Designing a Minibinder Against a Hemerythrin-Like Protein

A surface that mixes greasy and charged side chains poses two problems at once: a binder must bury the hydrocarbon snugly without stranding the charges away from water. The largely helical site considered here, on a putative hemerythrin-like protein from Sulfuritalea hydrogenivorans, is such a surface. Every structure and outcome below is a computer prediction, and no binding has been measured.

Target sequence: MGPPPNWADNLLIGIHEIDLQHRVLFDVVARLELAISSDDKWSAVHFALVELTNFVNIHFAVEEALLRLHDYPDMEAHVAEHRKFCADLAEIKGHSIREDISVEMTALVKNWLVSHIGGADRAYVQHLRSAAIVYVPVS

Starting binder sequence: QPLFSADALEGMDPSELFKLMQEALPILEALEKAIGEPDADDDDDEDAKERKKPLKKKFRGALRIFAELTEQFAKNLRRELRDYPDYNKPRQ

Predicted starting complex, target first:
């Protein structure tokens, strides 16, 4: 099949700061992909996984603060998806200590991001748009 | 209006920019909590609304700080390691 998905404008959800962070997540995964084929694979992969884990944690915290500010009703389900992804990343990182990370593992991470952005993230943006209409009572 | 000099951020390595993002996160979370709390110690809605207007402005400003840090982090990471996603310059 063709190359794994990269960042594209169809992933934009419409909140500038979140869209920038989503773009960076794909940049960090691309670095992990390049690390897999590098001369210093062990160090490069480990560093890229640490970068990915750290940036994911920052991104989820920013997004969750935004959702709490707006009292997003599906907050628990959204956080559960974040926690599952963090657990899956921790498992990949632990695996990378003993064995090489495969290109298929990076594709799973990209597929996770595309699915989460296109599903759960799009759902909260659609809700925020609807709530803003409801919160304007004179209109 | 960027809160940091572009030259100062451009000169930081990615780990320094990442640390700035980590330091900014508790500020964003504290602002979110302060805005979202009912003003339980002050039931007067007029006082609470006036107090929360500057906080909402600060929260929006903090999000803008994250956008500036995030964009510069991505730029500096790509420059330092000379790797790009497929939509940018190919790897050398």
């Amino acid at each position: 099949m063709g190359p794994p998905p990269n960042w594209a404008d169809n992933l934009l959800i419409g909140i500038h700061e979140i869209d920038l962070q989503h773009r960076v997540l794909f940049d960090v995964v691309a670095r992990l992909e390049l690390a897999i084929s590098s001369d210093d694979k062990w160090s490069a992969v480990h560093f890229a996984l640490v970068e990915l884990t750290n940036f994911v944690n920052i991104h989820f915290a920013v997004e969750e603060a935004l959702l709490r500010l707006h009292d997003y009703p599906d907050m628990e389900a959204h956080v559960a998806e974040h926690r599952k992804f963090c657990a899956d990343l921790a498992e990949i990182k632990g695996h990378s200590i003993r064995e090489d990370i495969s290109v298929e593992m990076t594709a799973l991470v990209k597929n996770w991001l595309v699915s989460h952005i296109g599903g759960a993230d799009r759902a909260y943006v659609q809700h925020l748009r609807s709530a803003a209409i409801v919160y304007v009572p004179v209109s | 209006q960027p809160l940091f000099s572009a030259d100062a951020l451009e000169g930081m390595d990615p780990s320094e920019l990442f640390k700035l993002m980590q330091e900014a996160l508790p500020i964003l979370e504290a602002l979110e909590k302060a805005i979202g709390e009912p003003d339980a110690d002050d039931d007067d809605d007029e006082d609470a609304k006036e107090r929360k207007k500057p906080l909402k402005k600060k929260f929006r400003g903090a999000l803008r700080i994250f956008a500036e840090l995030t964009e510069q982090f991505a730029k500096n990471l790509r420059r330092e390691l000379r790797d790009y996603p497929d939509y940018n310059k190919p790897r050398q």

The 92-residue binder meets the target with its second and third helices. Each design makes changes to the template, meaning the best binder so far, and is compared with it.

Design 1. L25F/L81N/Y87I alters binder Leu25, which touches target Ala61, Leu81, which touches target Arg31, and Tyr87, a loop residue with no steady partner. With these changes present, the binder's hold is predicted to loosen. No reliable pose emerges, so the cause cannot be traced, and the template stands.

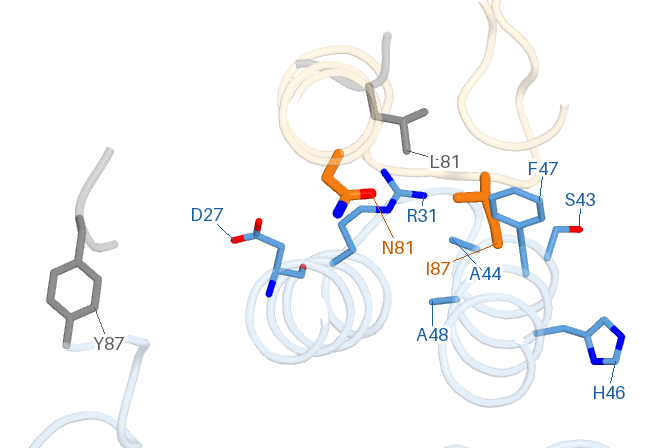
Y87I and L81N laid onto the template's pose near target Arg31 and Phe47, with old side chains gray, new ones orange and target residues blue. Each close-up shows one of several predicted models, with close polar atoms joined by dashes; the text counts only contacts that most of the models share.

Design 2. I35N/L63R puts polar groups in place of binder Ile35, beside target Leu69, and Leu63, beside target Glu17. The modelled complex is less stable and its geometry uncertain. Arginine might in principle pair with the glutamate, but the loss of hydrophobic surface may matter more. Neither change is kept.

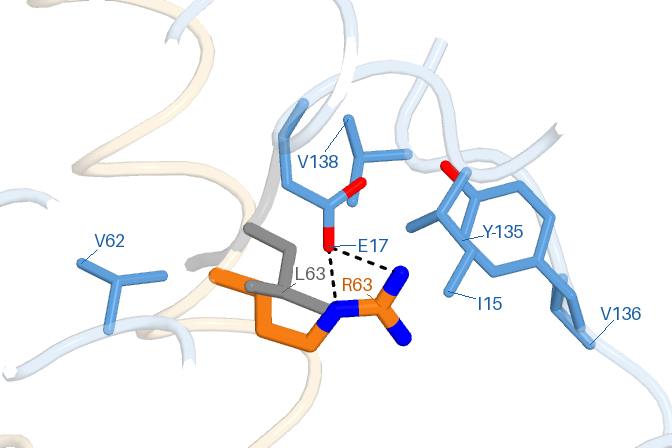
L63R near target Ile15, Glu17 and Tyr135.

Design 3. L28V/L63H shortens binder Leu28, which rests against target Val62, and places histidine at the Glu17 contact. Were the binder to take on this pair, the expected result would be a loss of binding. There is no dependable pose, although shorter reach and added polarity are both plausible costs. The template remains.

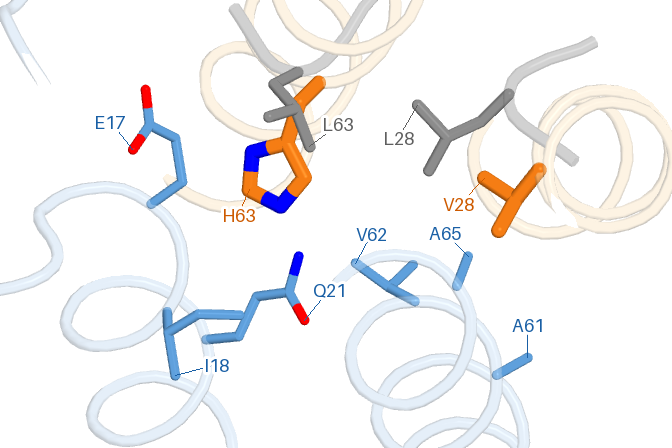
L63H and L28V with target Glu17, Ile18 and Val62.

Design 4. E32D/F59Y/L63V again replaces binder Leu63, along with Phe59, which meets target Leu66 and Leu69, and Glu32, which lies along target Ala65 and Leu69 and forms a salt bridge with Arg68. Against the template, the variant ranks lower for predicted binding and is dropped. Its placement is unresolved. Even conservative changes may disturb a fit by shortening side chains or bringing a hydroxyl near leucines.

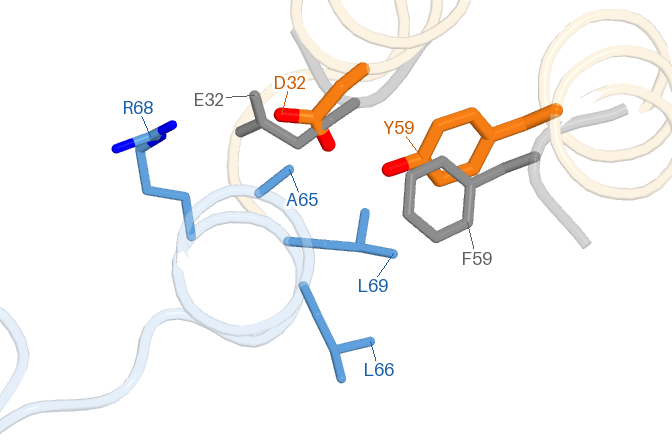
F59Y and E32D laid onto the template's pose beside target Ala65, Leu66, Arg68 and Leu69.

Design 5. E32L/F66W removes the binder's charge opposite target Arg68 and enlarges Phe66, which touches target Val62. The calculation suggests poorer binding, again without a trustworthy pose. Leucine cannot form the salt bridge and tryptophan may be too bulky, but these effects cannot be separated. The template is unchanged.

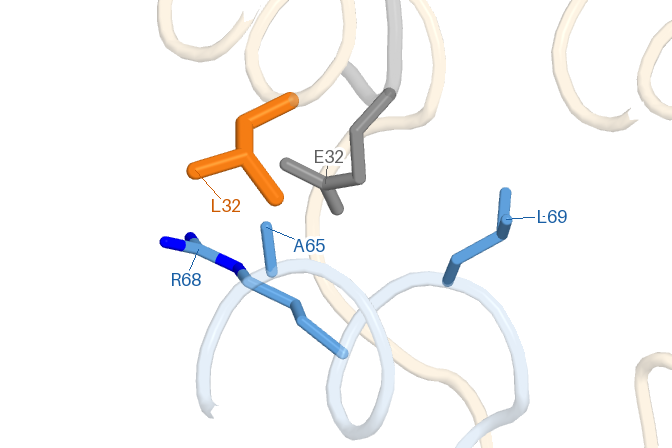
E32L beside target Ala65, Arg68 and Leu69.

Design 6. I35T/L63F revisits the binder residues facing target Leu69 and Glu17. Together the changes increase predicted affinity, and both enter the template. Thr35 keeps the Leu69 contact, while Phe63 extends beyond Glu17 to target Ile15, Ile18, Val62, Leu66 and Tyr135. The ring appears to fill a hydrophobic pocket that leucine left open, making it the likelier contributor, although it is not tested alone.

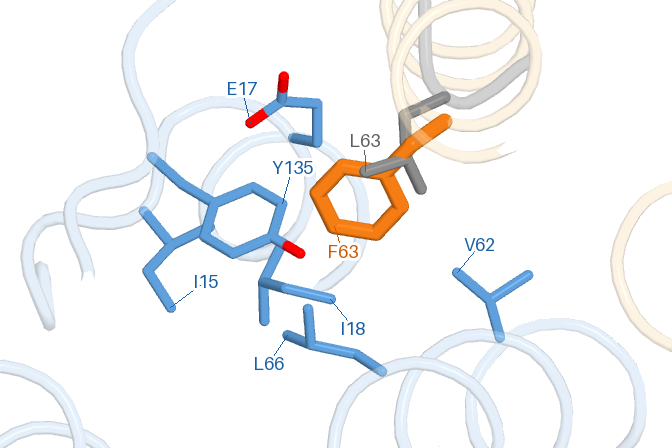
L63F among target Ile15, Glu17, Ile18, Val62, Leu66 and Tyr135.

Design 7. F18R/L25Y replaces binder Phe18, which covers target Asn54, Phe55 and Ile58, and Leu25, now touching target Ile58 and Ala61. With this pair in place, the predicted hold loosens greatly and no convincing pose is found. A charge against a greasy patch, or a ring in a space suited to leucine, could be responsible. Both changes are discarded.

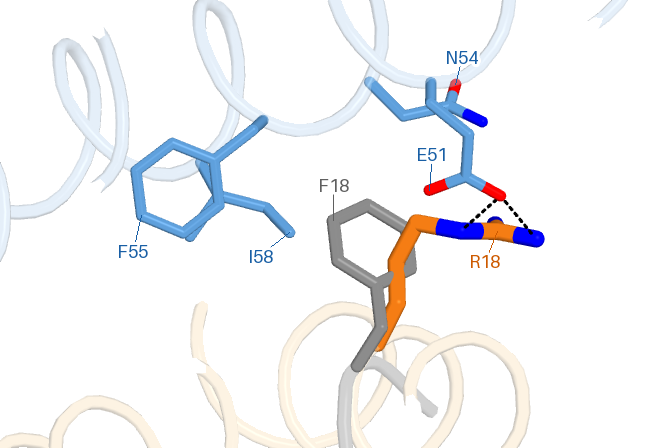
F18R facing target Asn54, Phe55 and Ile58.

Design 8. L25M/R64T puts a flexible side chain at the binder's contact with target Ile58 and Ala61, and shortens Arg64, which only grazes target Glu17. The computed complex is less stable, so the template stays. Met25 keeps leucine's partners and Thr64 has no steady one. Elsewhere, binder Arg60 loses a hydrogen bond to the backbone of target Val134, which may contribute, but the contacts give no firm explanation.

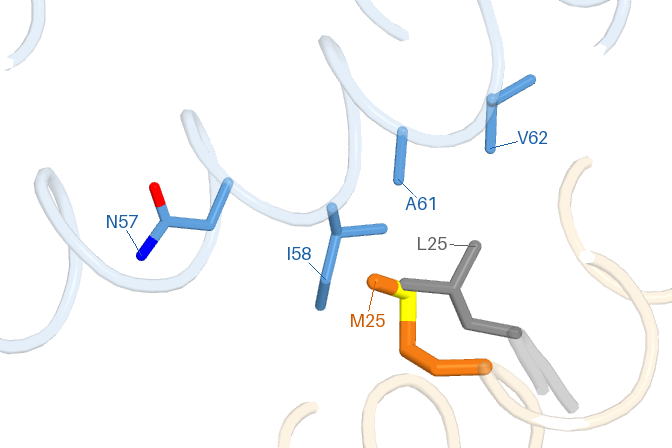
L25M beside target Ile58, Ala61 and Val62.

Design 9. F18H/R60G changes the binder ring over target Phe55 and Ile58 and removes the Arg60 side chain, which bonds to target Val134 and leans against Tyr135. Adopting both is predicted to bring a large loss of binding, and they are rejected. The pose is indeterminate. Histidine offers less hydrophobic surface than phenylalanine, and glycine may weaken the helix as well as giving up contacts.

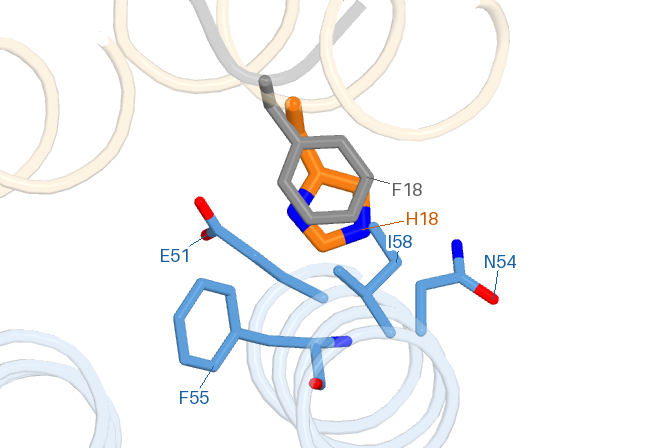
F18H near target Asn54, Phe55 and Ile58.

Design 10. R60I/R64L/A74V makes the binder's third helix more hydrophobic at Arg60, by target Val134 and Tyr135, at Arg64, which brushes target Glu17, and at Ala74, which brushes target Val24 and Asp27. The variant ranks far below the template in predicted binding and is set aside. Without a credible pose the cause is unclear, but replacing arginines near an acidic residue and crowding a small position are both possibilities.

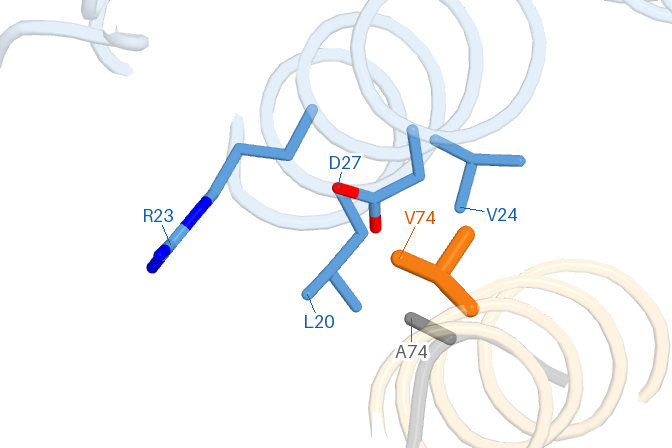
A74V laid onto the template's pose near target Arg23, Val24 and Asp27.

Design 11. F18V/M21W/F63Y shrinks binder Phe18, enlarges Met21, both neighbors of target Phe55, and adds a hydroxyl to Phe63 in the pocket by target Ile18 and Leu66. Modelling suggests much poorer binding, with no settled pose. The pocket may not accommodate a hydroxyl, though the reshaping around Phe55 could equally be at fault. The template holds.

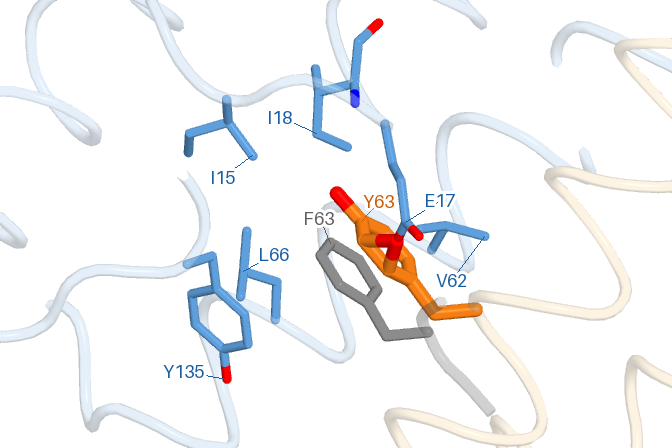
F63Y among target Ile15, Ile18, Val62, Leu66 and Tyr135.

Design 12. T35V/L77F alters binder Thr35, next to target Leu69, and Leu77, which lies across target Asp27, Val28 and Arg31. The pair greatly increases predicted affinity and becomes part of the template. Both residues keep the same partners, so the contacts alone do not explain the gain. Valine swaps a hydroxyl for a methyl group beside a leucine, and phenylalanine offers a broad face to Val28 and Arg31; either may improve the fit.

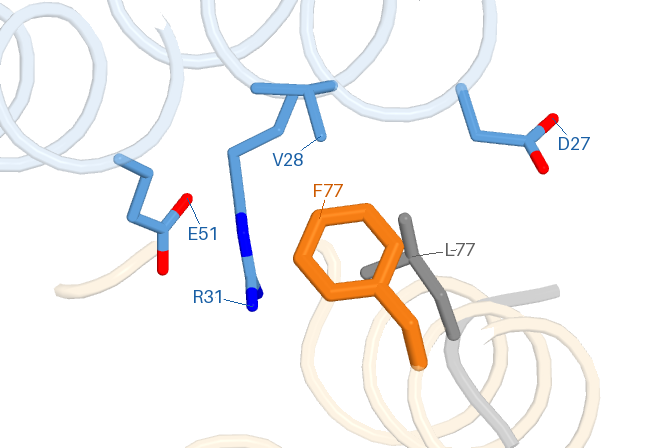
L77F with target Asp27, Val28, Arg31 and Glu51.

Design 13. F18Y/F73Y/K89R adds hydroxyls to binder Phe18, over target Asn54, Phe55 and Ile58, and Phe73, against target Val24 and Phe55, and changes Lys89, a loop residue without a steady contact. With all three present, the hold is expected to loosen, and the template is retained. Tyr18 loses Phe55, Tyr73 keeps its partners and Arg89 finds none. Binder Leu28 gains target Ala65, but the Arg60 hydrogen bond and binder Glu71's contact with target Leu20 disappear. One possible cost is the hydroxyl at 73, amid nonpolar neighbors.

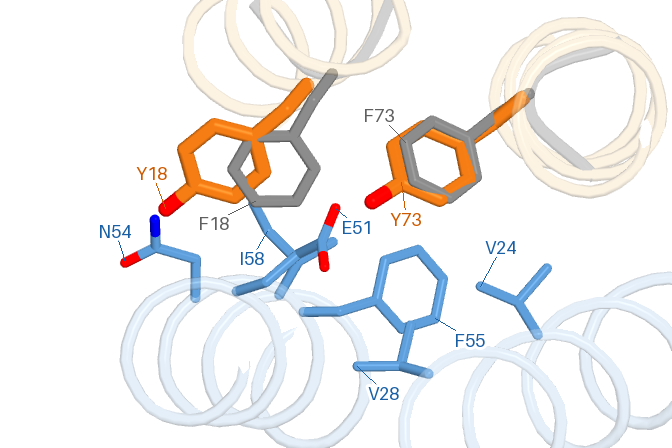
F18Y and F73Y near target Val24, Asn54, Phe55 and Ile58.

Design 14. T70Y/N88L enlarges binder Thr70, which touches target Leu20 and Gln21, and replaces Asn88, in the loop beside target Asp40. The predicted complex is much less stable, and neither change is kept. Tyr70 reaches target Val24, Phe55, Ile58 and His59 and bonds to the Phe55 backbone, while Leu88 makes only glancing contacts. The pose shifts, however, and despite some gains elsewhere, binder Phe18, Phe73 and Phe77 each lose a partner. The tyrosine probably acts as a wedge, making its own contacts at the expense of others.

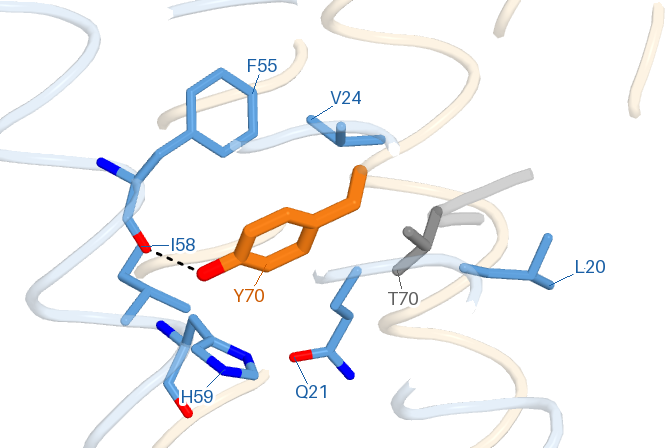
T70Y among target Gln21, Val24, Phe55, Ile58 and His59.

Design 15. F77V/E80Q trims the binder ring spanning target Asp27, Val28 and Arg31 and neutralizes Glu80, which pairs with target Arg31 but sits near the like-charged Glu51. The expected result is a loss of binding, so the template stays. Val77 reaches only Arg31, and Gln80 trades the salt bridge for a hydrogen bond. Reduced coverage and weaker attraction apparently outweigh any relief of repulsion.

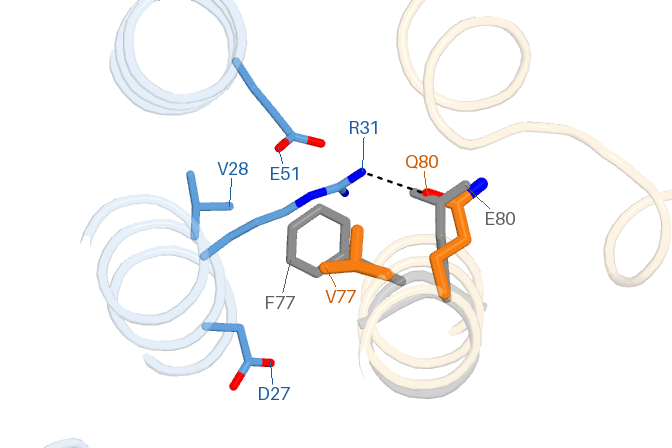
F77V and E80Q with target Asp27, Val28, Arg31 and Glu51.

Design 16. F18Y/D39R/A67G returns to binder Phe18, over target Asn54, Phe55 and Ile58, reverses the charge of loop residue Asp39, which has no steady partner, and trims Ala67, beside target Glu17. The variant ranks higher for predicted binding and becomes the template. Tyr18 gives up Phe55 but hydrogen bonds to the Asn54 backbone, Arg39 finds no partner, and Gly67 skims target Glu17 and Leu20. The new bond may help, but Design 13 also carries Tyr18 and lacks it, so the benefit seems to depend on context.

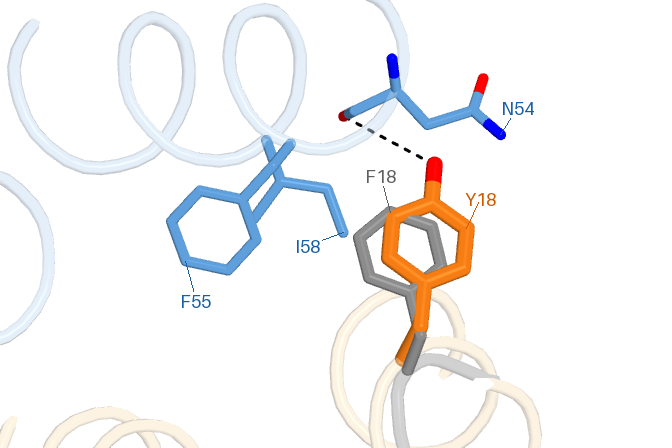
F18Y beside target Asn54, Phe55 and Ile58.

Design 17. R60H/F73Y/F77H changes binder Arg60, against target Tyr135, Phe73, against target Val24 and Phe55, and Phe77, which now reaches target Glu51 as well as Asp27, Val28 and Arg31. The prediction is poorer binding, and the template remains. The new residues keep these partners except Glu51, but hydrogen bonds from binder Tyr18 to target Asn54 and binder Asn88 to target Asp40 are lost. Tyr73, shared with Design 13, is again a suspect, though never isolated.

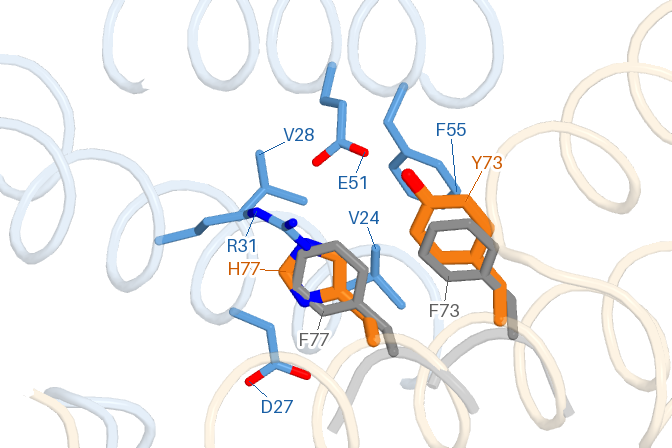
F77H and F73Y near target Val24, Val28, Arg31 and Phe55.

Design 18. R60H/L81M alters the binder residues resting on target Tyr135 and Arg31, respectively. The pair leaves predicted affinity about the same and is not carried forward. His60 adds a hydrogen bond to Tyr135, and Met81 extends to target Ala30. These positions at the edges of the interface seem to tolerate such changes without profiting from the added contacts.

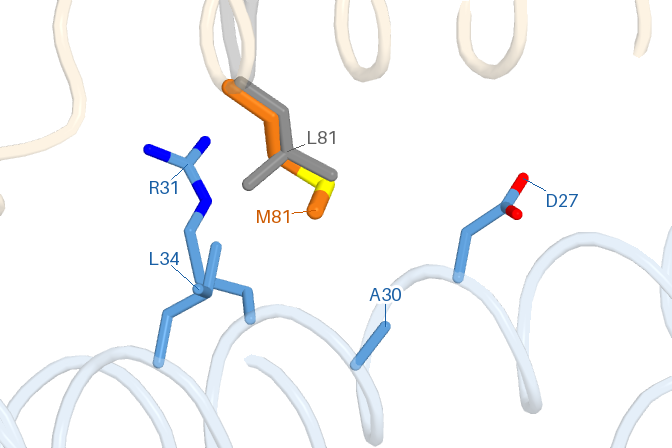
L81M beside target Ala30, Arg31 and Leu34.

Design 19. F77H/L81M/D86A replaces binder Phe77 and Leu81, both touching target Arg31, and Asp86, which just reaches target Ser38. With these changes the predicted hold is about as firm as before, and the template is kept. His77 loses target Val28 but hydrogen bonds to Arg31 and Glu51, Met81 stays against Arg31, and Ala86 has no steady partner. Elsewhere, binder Glu32 gains a salt bridge to target Arg68 while Tyr18 loses its hydrogen bond. Polar bonds may compensate for phenylalanine here; His77 forms no such bonds in Design 17.

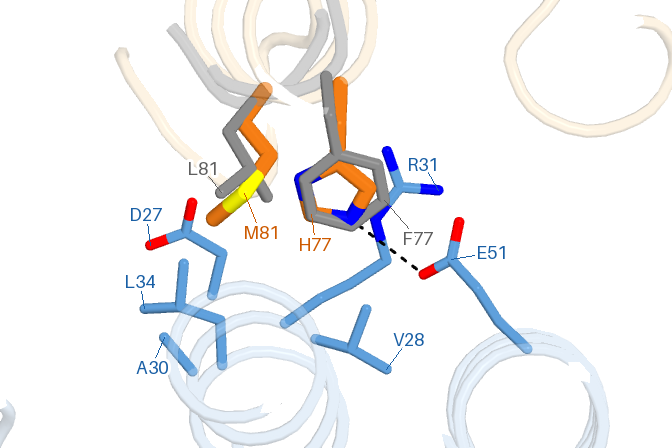
F77H and L81M with target Asp27, Val28, Arg31 and Glu51.

The best binder overall is Design 16, which differs from the start by F18Y/I35V/D39R/L63F/A67G/L77F. Its predicted binding is far better, and its interface is modelled with confidence.

Final binder sequence: QPLFSADALEGMDPSELYKLMQEALPILEALEKAVGEPRADDDDDEDAKERKKPLKKKFRGAFRIFGELTEQFAKNFRRELRDYPDYNKPRQ

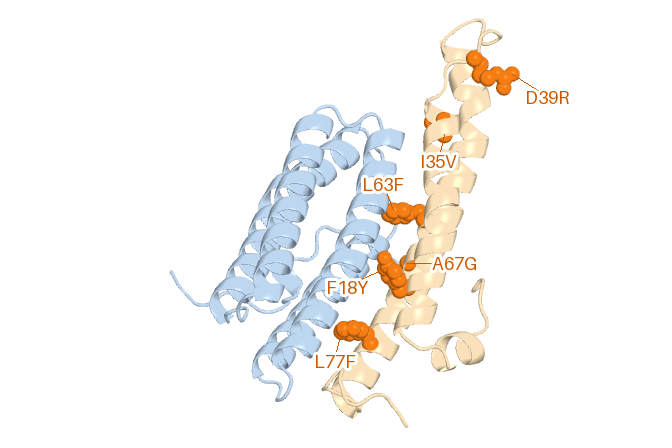
The final complex, with the target pale blue, the binder pale orange and side chains that differ from the start shown as orange spheres.

For this target, the predictions favor a hydrophobic, largely aromatic binder face with polar contacts at its margins. Binder position 63 is best served by phenylalanine, filling the pocket lined by target Ile15, Ile18, Val62, Leu66 and Tyr135. Position 77 favors a flat ring across target Val28 and Arg31, with histidine tolerated when it can hydrogen bond. Position 18 favors phenylalanine or tyrosine over target Asn54 and Ile58, and position 35 a small nonpolar side chain against target Leu69. Binder Met21, Leu25, Leu28, Phe59, Phe66 and Phe73 complete the hydrophobic face, while Glu32, Arg78 and Glu80 complement target Arg68, Asp27 and Arg31.

Because every design combines changes, the cautions are inferences. The predictions argue against polar or small residues at binder position 63, a large ring at 25 or 70, a hydroxyl at 73, and loss of the six-membered ring at 18. They also give no reason to pursue extra contacts that displace those already in place.